Designing a minibinder against an actinomycete protease inhibitor protein

Target, a protease inhibitor protein from Actinomycetes: MHTLAKAATSLLTAGSAAVILSAGTAHATLTTPTATTFLGAFHLTRTGFAGDAGATDLACFTVQGGEQAPTVLGAGAVTDPDAACRELAVADGDPALLLVHPAWTTSDLVAPVTVTVSGSWGPADVSWSHTFLNSSQLAKYTGDVFGF

Starting binder: DEIKEYRKFLEAAFKQYKEMQKEIDEERKFLKSSLDGKEEKTTFKEQKKKIFDDFNKNLQKRQKEFEKKLSA

Co-folded model of the target and the binder:
Amino acid sequence: MHTLAKAATSLLTAGSAAVILSAGTAHATLTTPTATTFLGAFHLTRTGFAGDAGATDLACFTVQGGEQAPTVLGAGAVTDPDAACRELAVADGDPALLLVHPAWTTSDLVAPVTVTVSGSWGPADVSWSHTFLNSSQLAKYTGDVFGF
Amino acid sequence: DEIKEYRKFLEAAFKQYKEMQKEIDEERKFLKSSLDGKEEKTTFKEQKKKIFDDFNKNLQKRQKEFEKKLSA
């Protein structure tokens, strides 16, 4: 079973990105953008069970091109900054509201991962920290946000 | 292609944002030593909103300049 491709195609969000609900499969061709709006920027950290740690910065933008529906793009050293920013946009920039994969089952292993978010979304400051039971739980809730 | 150039535009904008944040952080240190706590908090909230608004205005301006370069 091959999948998909980019199911991400359709689900930018219920809130800001119902845009990719169409049946079309060839998207994401953003021609010349006509509007770019800054959403926010975060400093992100992750400390794993064995003490492995990472940190990066992420900036998120809404981008409009031609008559295409607006989309969210990211910049930063996250592996997939577009996905991270789209997931944050669904949560309206509040990391405590992140639940990217509600249907995923997760491991019960105790291998805690601690993450932090600091920065701004819109004019508001954001400061958040959470320790997940393991990386499986982290991925269920936060998706691509801490994938660095 | 045009997407690759646009991503460079976004990365440059993010770099500029970080520089603006550094300037505000330096001003915050100065204000913290000069103001009482209530005035400091109100001033920083107003400054954060102004930075967000000013950056977005600058971003729209840079967007139009970017469009002209691609069309030329």

Every structure and binding outcome here comes from computation rather than experiment.

Design 1. Is a binder with Arg7 to Leu and Tyr17 to Arg worth synthesizing for tighter binding? Prediction: No, it probably binds far worse than the starting design. In the first helix, Arg7 forms a salt bridge with target Asp82, and Tyr17 rests against target Phe38 and Ala41. Leucine cannot pair with an acid, and arginine brings charge to a nonpolar patch. Either could explain why no reliable binding position emerges.

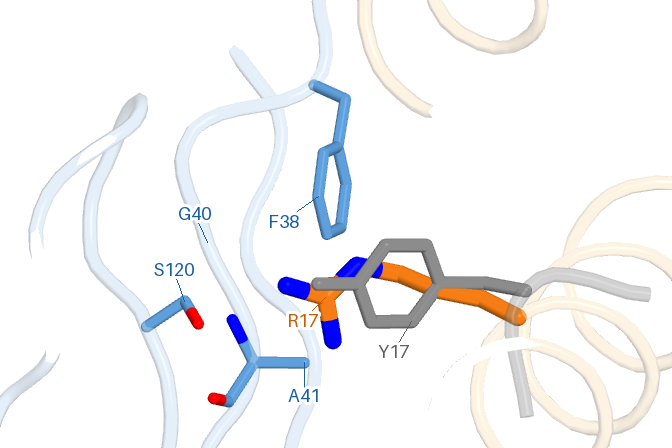
Tyr17 to Arg, overlaid on the earlier complex near target Phe38 and Ala41, with the old side chain gray, the new one orange and target residues blue. Dashes in these pictures mark polar contacts in a single prediction; some don't hold up in repeat predictions, and the text doesn't count them.

Design 2. How do Glu2 to Leu, Lys48 to Leu and Asn56 to Arg alter target recognition? Prediction: Recognition worsens sharply, and the complex becomes uncertain. Glu2 only grazes the target. In the second helix, Lys48 pairs with target Asp125, while Asn56 hydrogen-bonds to the backbone of target Phe38. A long arginine may fit that close contact poorly, though the three effects cannot be separated.

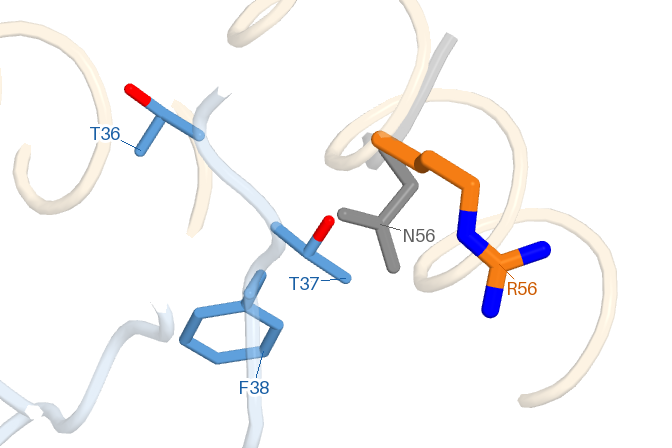
Asn56 to Arg, overlaid on the earlier complex beside target Thr36, Thr37 and Phe38.

Design 3. Is the variant with Tyr6 to Leu and Glu11 to Asn better, worse or tied? Prediction: Worse. In the first helix, Leu6 still meets target Pro33 and Leu73 but loses tyrosine's contact with Val63 and hydrogen bond to Thr36. The shorter Asn11 gives up glutamate's hydrogen bond to the target's Gly76 backbone. New contacts from binder Arg7 and Phe66 apparently do not compensate.

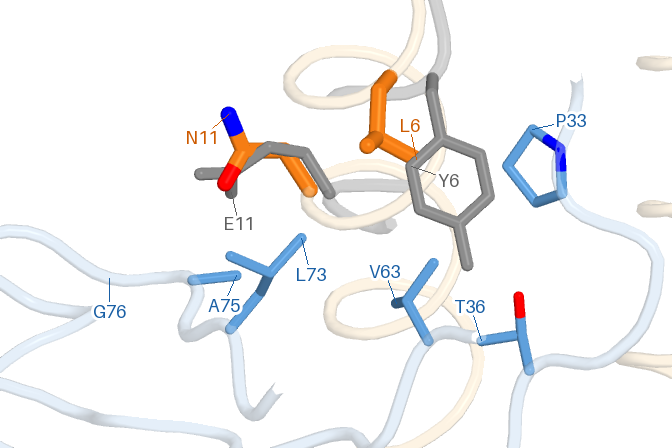
Tyr6 to Leu and Glu11 to Asn, with target Pro33, Thr36, Val63 and Gly76.

Design 4. Any binding penalty from Phe9 to Leu with Tyr17 to Phe? Prediction: Yes, a large one, with no dependable placement on the target. Phe9, in the first helix, only brushes target Thr36, and phenylalanine at 17 retains a ring that could meet target Phe38. The contacts do not explain so large a drop.

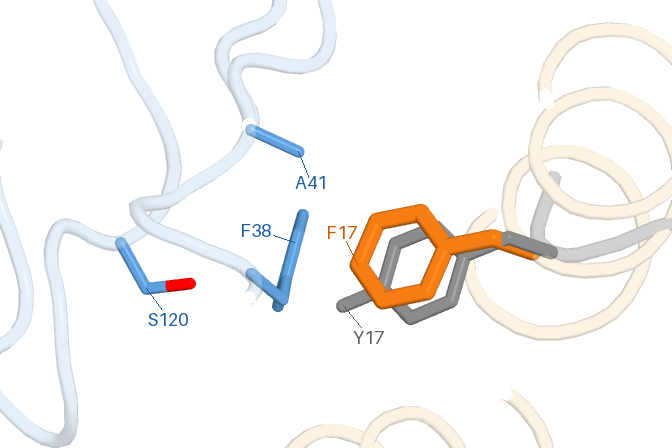
Tyr17 to Phe, near target Phe38, Ala41 and Ser120.

Design 5. Do Ile3 to Glu and Phe44 to His hurt or help binding? Prediction: They help greatly, making this the best design so far. Position 3, in the first helix, has no lasting target contact before or after, and His44, in the second, gains only a glancing one with target Asp125. Elsewhere, binder Arg7 gains a hydrogen bond to the target's Gly74 backbone, and binder Ala13 meets target Phe61. Replacing hydrophobic side chains that sit outside the interface may help, but the cause is unclear.

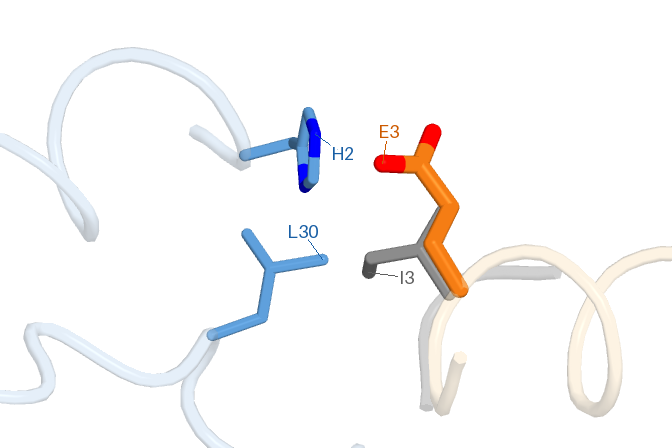
Ile3 to Glu, with target His2 and Leu30.

Design 6. Do Phe14 to Trp and Gln63 to Trp weaken or strengthen binding? Prediction: They weaken it greatly relative to design 5. In the first helix, Trp14 keeps target Asp57 and Ala59 but loses Ala41, Leu58 and Ala75. In the second, Trp63 gives up glutamine's hydrogen bonds to target Thr36 and the Pro33 backbone. Binder Tyr6 also loses its bond to Thr36, suggesting that the added bulk disturbs the fit.

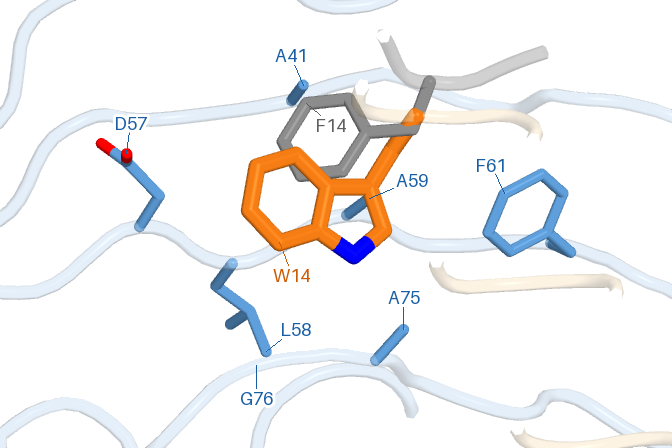
Phe14 to Trp, with target Ala41, Asp57, Leu58, Ala59 and Ala75.

Design 7. For tighter binding, is Glu3 to His with Phe55 to Met worth making? Prediction: No, it probably binds much worse. His3 picks up target Leu30, and Met55, in the second helix, still meets target Phe38, but binder Phe14 loses target Ala41. A flexible methionine may support Phe38 less well than a ring does, although these small contact changes leave the drop largely unexplained.

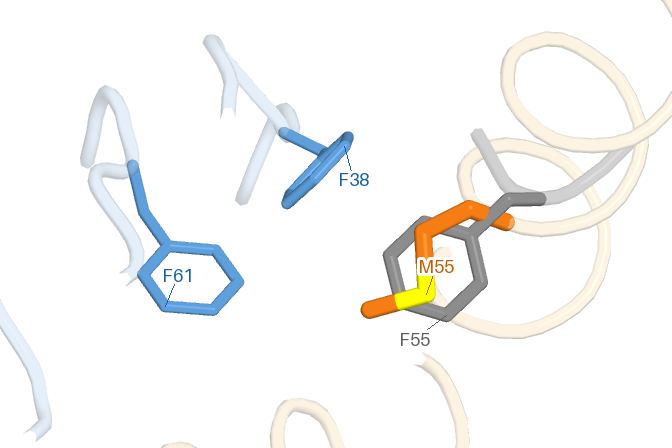
Phe55 to Met, beside target Phe38 and Phe61.

Design 8. How does recognition change with Arg7 to Gln, Phe52 to Arg and Glu67 to Pro? Prediction: It worsens severely, leaving no trustworthy complex. Glutamine cannot form Arg7's salt bridge with target Asp82. Arginine puts a charge where the second helix's Phe52 lies against target Phe38, Gly122 and Pro123. Glu67 hardly reaches the target, but proline could disrupt the helix.

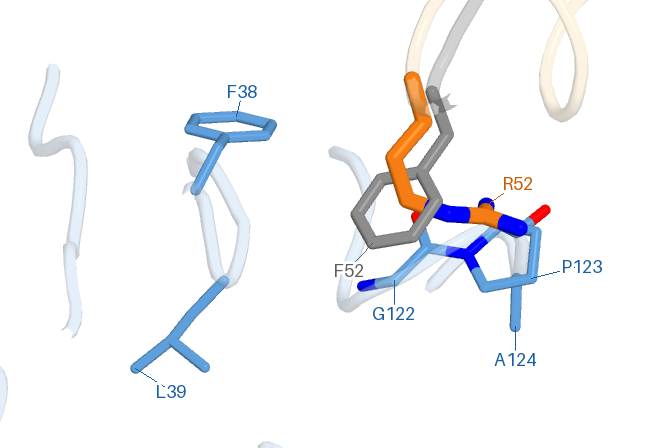
Phe52 to Arg, overlaid on the earlier complex near target Phe38, Gly122 and Pro123.

Design 9. Better, worse or a tie for Phe14 to Arg with Lys49 to Gln? Prediction: Far worse, and the binder's placement is unresolved. Phe14 covers a mostly nonpolar patch including target Ala41, Leu58, Ala59 and Ala75, which probably suits arginine poorly despite the nearby Asp57. The second helix's Lys49 rests on target Pro123, so its replacement may contribute too.

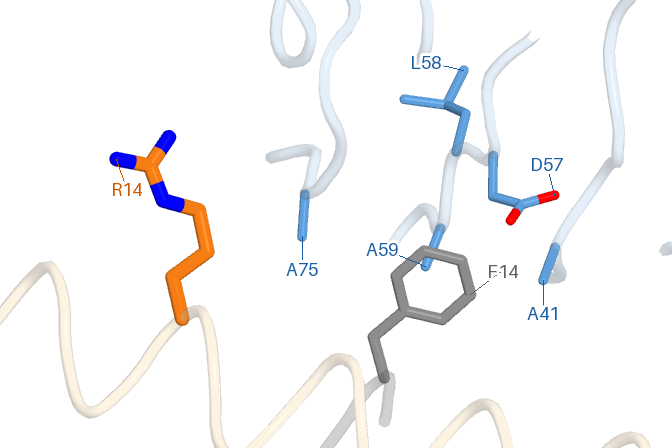
Phe14 to Arg, overlaid on the earlier complex near target Asp57, Ala59 and Ala75.

Design 10. Is there a binding penalty for Tyr17 to Phe with Phe55 to Lys? Prediction: Yes, a heavy one, with no convincing bound arrangement. Both original rings lie against target Phe38, and lysine replaces one with a charge that is costly to bury. Phe17 has now appeared in two unfavorable designs, though never alone.

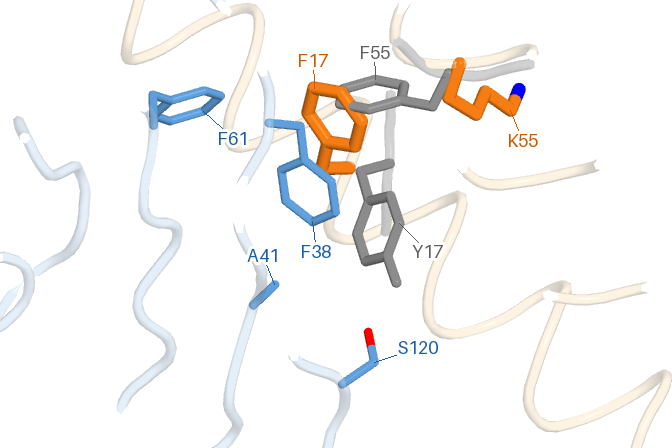
Tyr17 to Phe and Phe55 to Lys, with target Phe38, Ala41 and Phe61.

Design 11. Do Phe14 to Leu and Ser71 to Ala help or hurt binding? Prediction: They help, and this replaces design 5 as the best design so far. Leu14 keeps target Asp57, Ala59 and Ala75 while releasing Ala41 and Leu58. Position 71, at the end of the second helix, makes no steady contact either way. Binder Lys18 now meets target Asp57, Gln21 hydrogen-bonds to target Ser120, and Arg28 pairs with target Asp125. A smaller nonpolar residue at 14 may let the first helix settle closer, though Ala71 could also contribute.

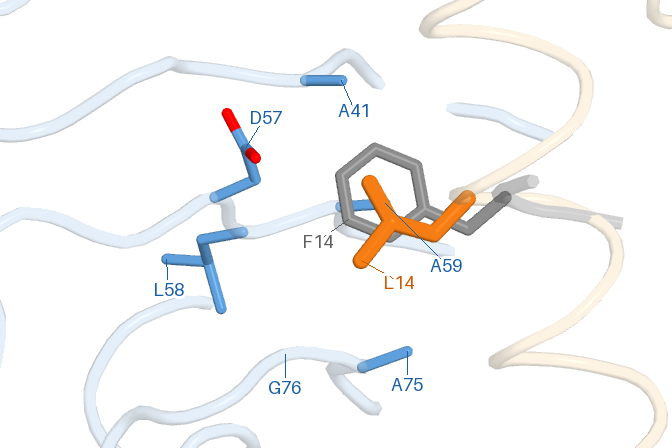
Phe14 to Leu, with target Ala41, Asp57, Ala59 and Ala75.

Design 12. Is binding weakened or strengthened by Tyr17 to Trp, Lys48 to Met and Gln63 to Asn? Prediction: Strengthened, so this succeeds design 11 as the best design so far. Trp17 keeps target Phe38 and Ala41, and Met48 keeps target Pro123. Binder positions 17, 21 and 48 lose their hydrogen bonds to target Ser120, and the salt bridge from 48 to target Asp125 disappears, so these links appear dispensable. Asn63 retains the bonds to target Thr36 and the Pro33 backbone and now rests on Ala35, while binder Glu67 gains target Thr34. Better nonpolar packing may outweigh the losses, but no substitution can be credited alone.

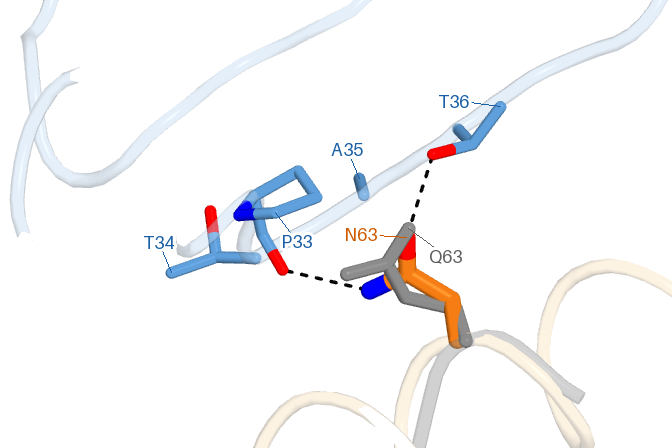
Gln63 to Asn, with the old binder overlaid on the new complex beside target Pro33, Ala35 and Thr36.

Design 13. Would Glu2 to Gly, Phe55 to Leu and Leu59 to Lys merit synthesis for tighter binding? Prediction: No, binding is probably far worse than for design 12. The binder adopts a different position. Gly2 loses a faint contact, Leu55 loses target Phe38, and Lys59 leaves target Thr36, Phe38 and Phe61 to graze Gly119 and Asp125. Charge in this nonpolar stretch of the second helix plausibly drives the move.

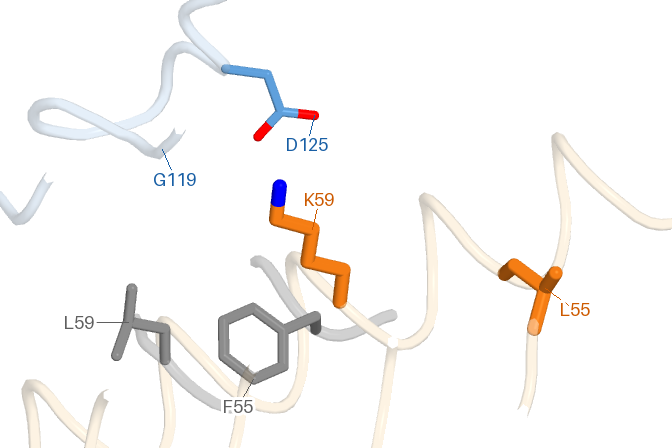
Leu59 to Lys and Phe55 to Leu, with the old binder overlaid on the new complex near target Gly119 and Asp125.

Design 14. What do Glu3 to Leu, Leu10 to Tyr and Phe55 to Tyr do to recognition? Prediction: It worsens greatly. Leu3 loses a faint contact with target Leu30, and Tyr55 keeps target Phe38. In the first helix, Tyr10 adds target Thr36 and Val63 to leucine's partners, Phe61 and Leu73. However, the binder shifts, and its Tyr6 loses target Pro33, Thr36 and Val63. The larger ring seems to crowd out its neighbor.

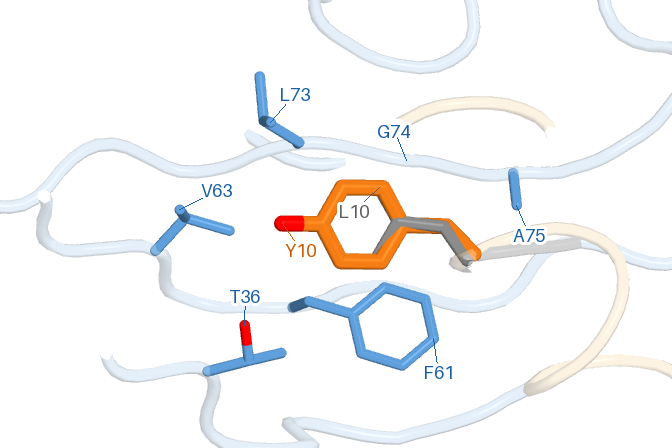
Leu10 to Tyr, with target Thr36, Phe61, Val63 and Leu73.

Design 15. Does Leu10 to Ala with Leu59 to Lys and Glu65 to Asp rate better, worse or tied? Prediction: Far worse, with no credible docking position. Both leucines lie against target Phe61. Alanine probably leaves a gap there, while lysine introduces charge. Glu65, in the second helix, has no steady target contact to lose.

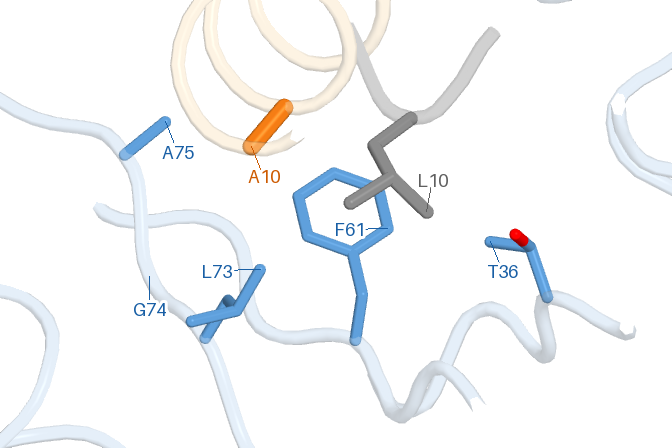
Leu10 to Ala, near target Phe61 and Leu73.

Design 16. Any cost to binding from Leu10 to Phe and Leu59 to Pro? Prediction: Yes, a large one, and the complex is again uncertain. Phenylalanine may be too bulky for leucine's place against target Phe61 and Leu73. Proline likely distorts the second helix where it meets target Thr36, Phe38 and Phe61.

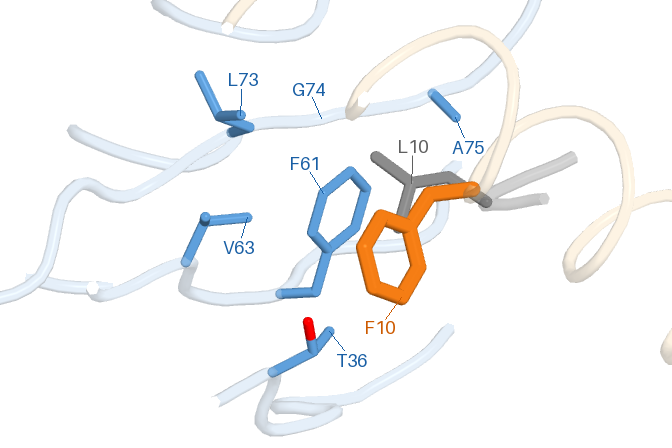
Leu10 to Phe, near target Phe61, Val63 and Leu73.

The overall best is design 12, which carries the substitutions from designs 5, 11 and 12. It has a confidently modelled interface and is predicted to bind far better than the starting design.

Final binder: DEEKEYRKFLEAALKQWKEMQKEIDEERKFLKSSLDGKEEKTTHKEQMKKIFDDFNKNLQKRNKEFEKKLAA

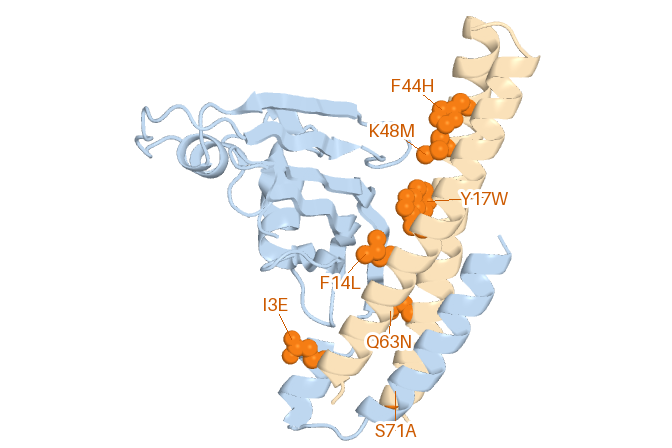
The final complex, with the target pale blue, the binder pale orange and the substituted side chains as orange spheres.

What does this target want from a binder? The predictions favor a closely fitted nonpolar core. Binder Trp17, Phe52, Phe55 and Leu59 gather around target Phe38, while Leu10 and Leu59 meet target Phe61. Medium-sized nonpolar side chains suit binder positions 14, against target Ala59 and Ala75, and 48, against target Pro123.

Around that core, the predictions favor polar groups with the right reach. Binder Tyr6 hydrogen-bonds to target Thr36, and Glu11, Asn56, Gln60 and Asn63 bond to the target's backbone. Binder Arg7, Lys18 and Arg28 pair with target Asp82, Asp57 and Asp125, respectively. Polar residues appear suitable at the peripheral binder positions 3 and 44.

The predictions discourage positive charge at binder positions 14, 17, 52, 55 and 59, tryptophan at 14 or 63, proline within the second helix, and replacing Leu10 or Phe55. Because every design combines substitutions, each of these preferences remains an inference.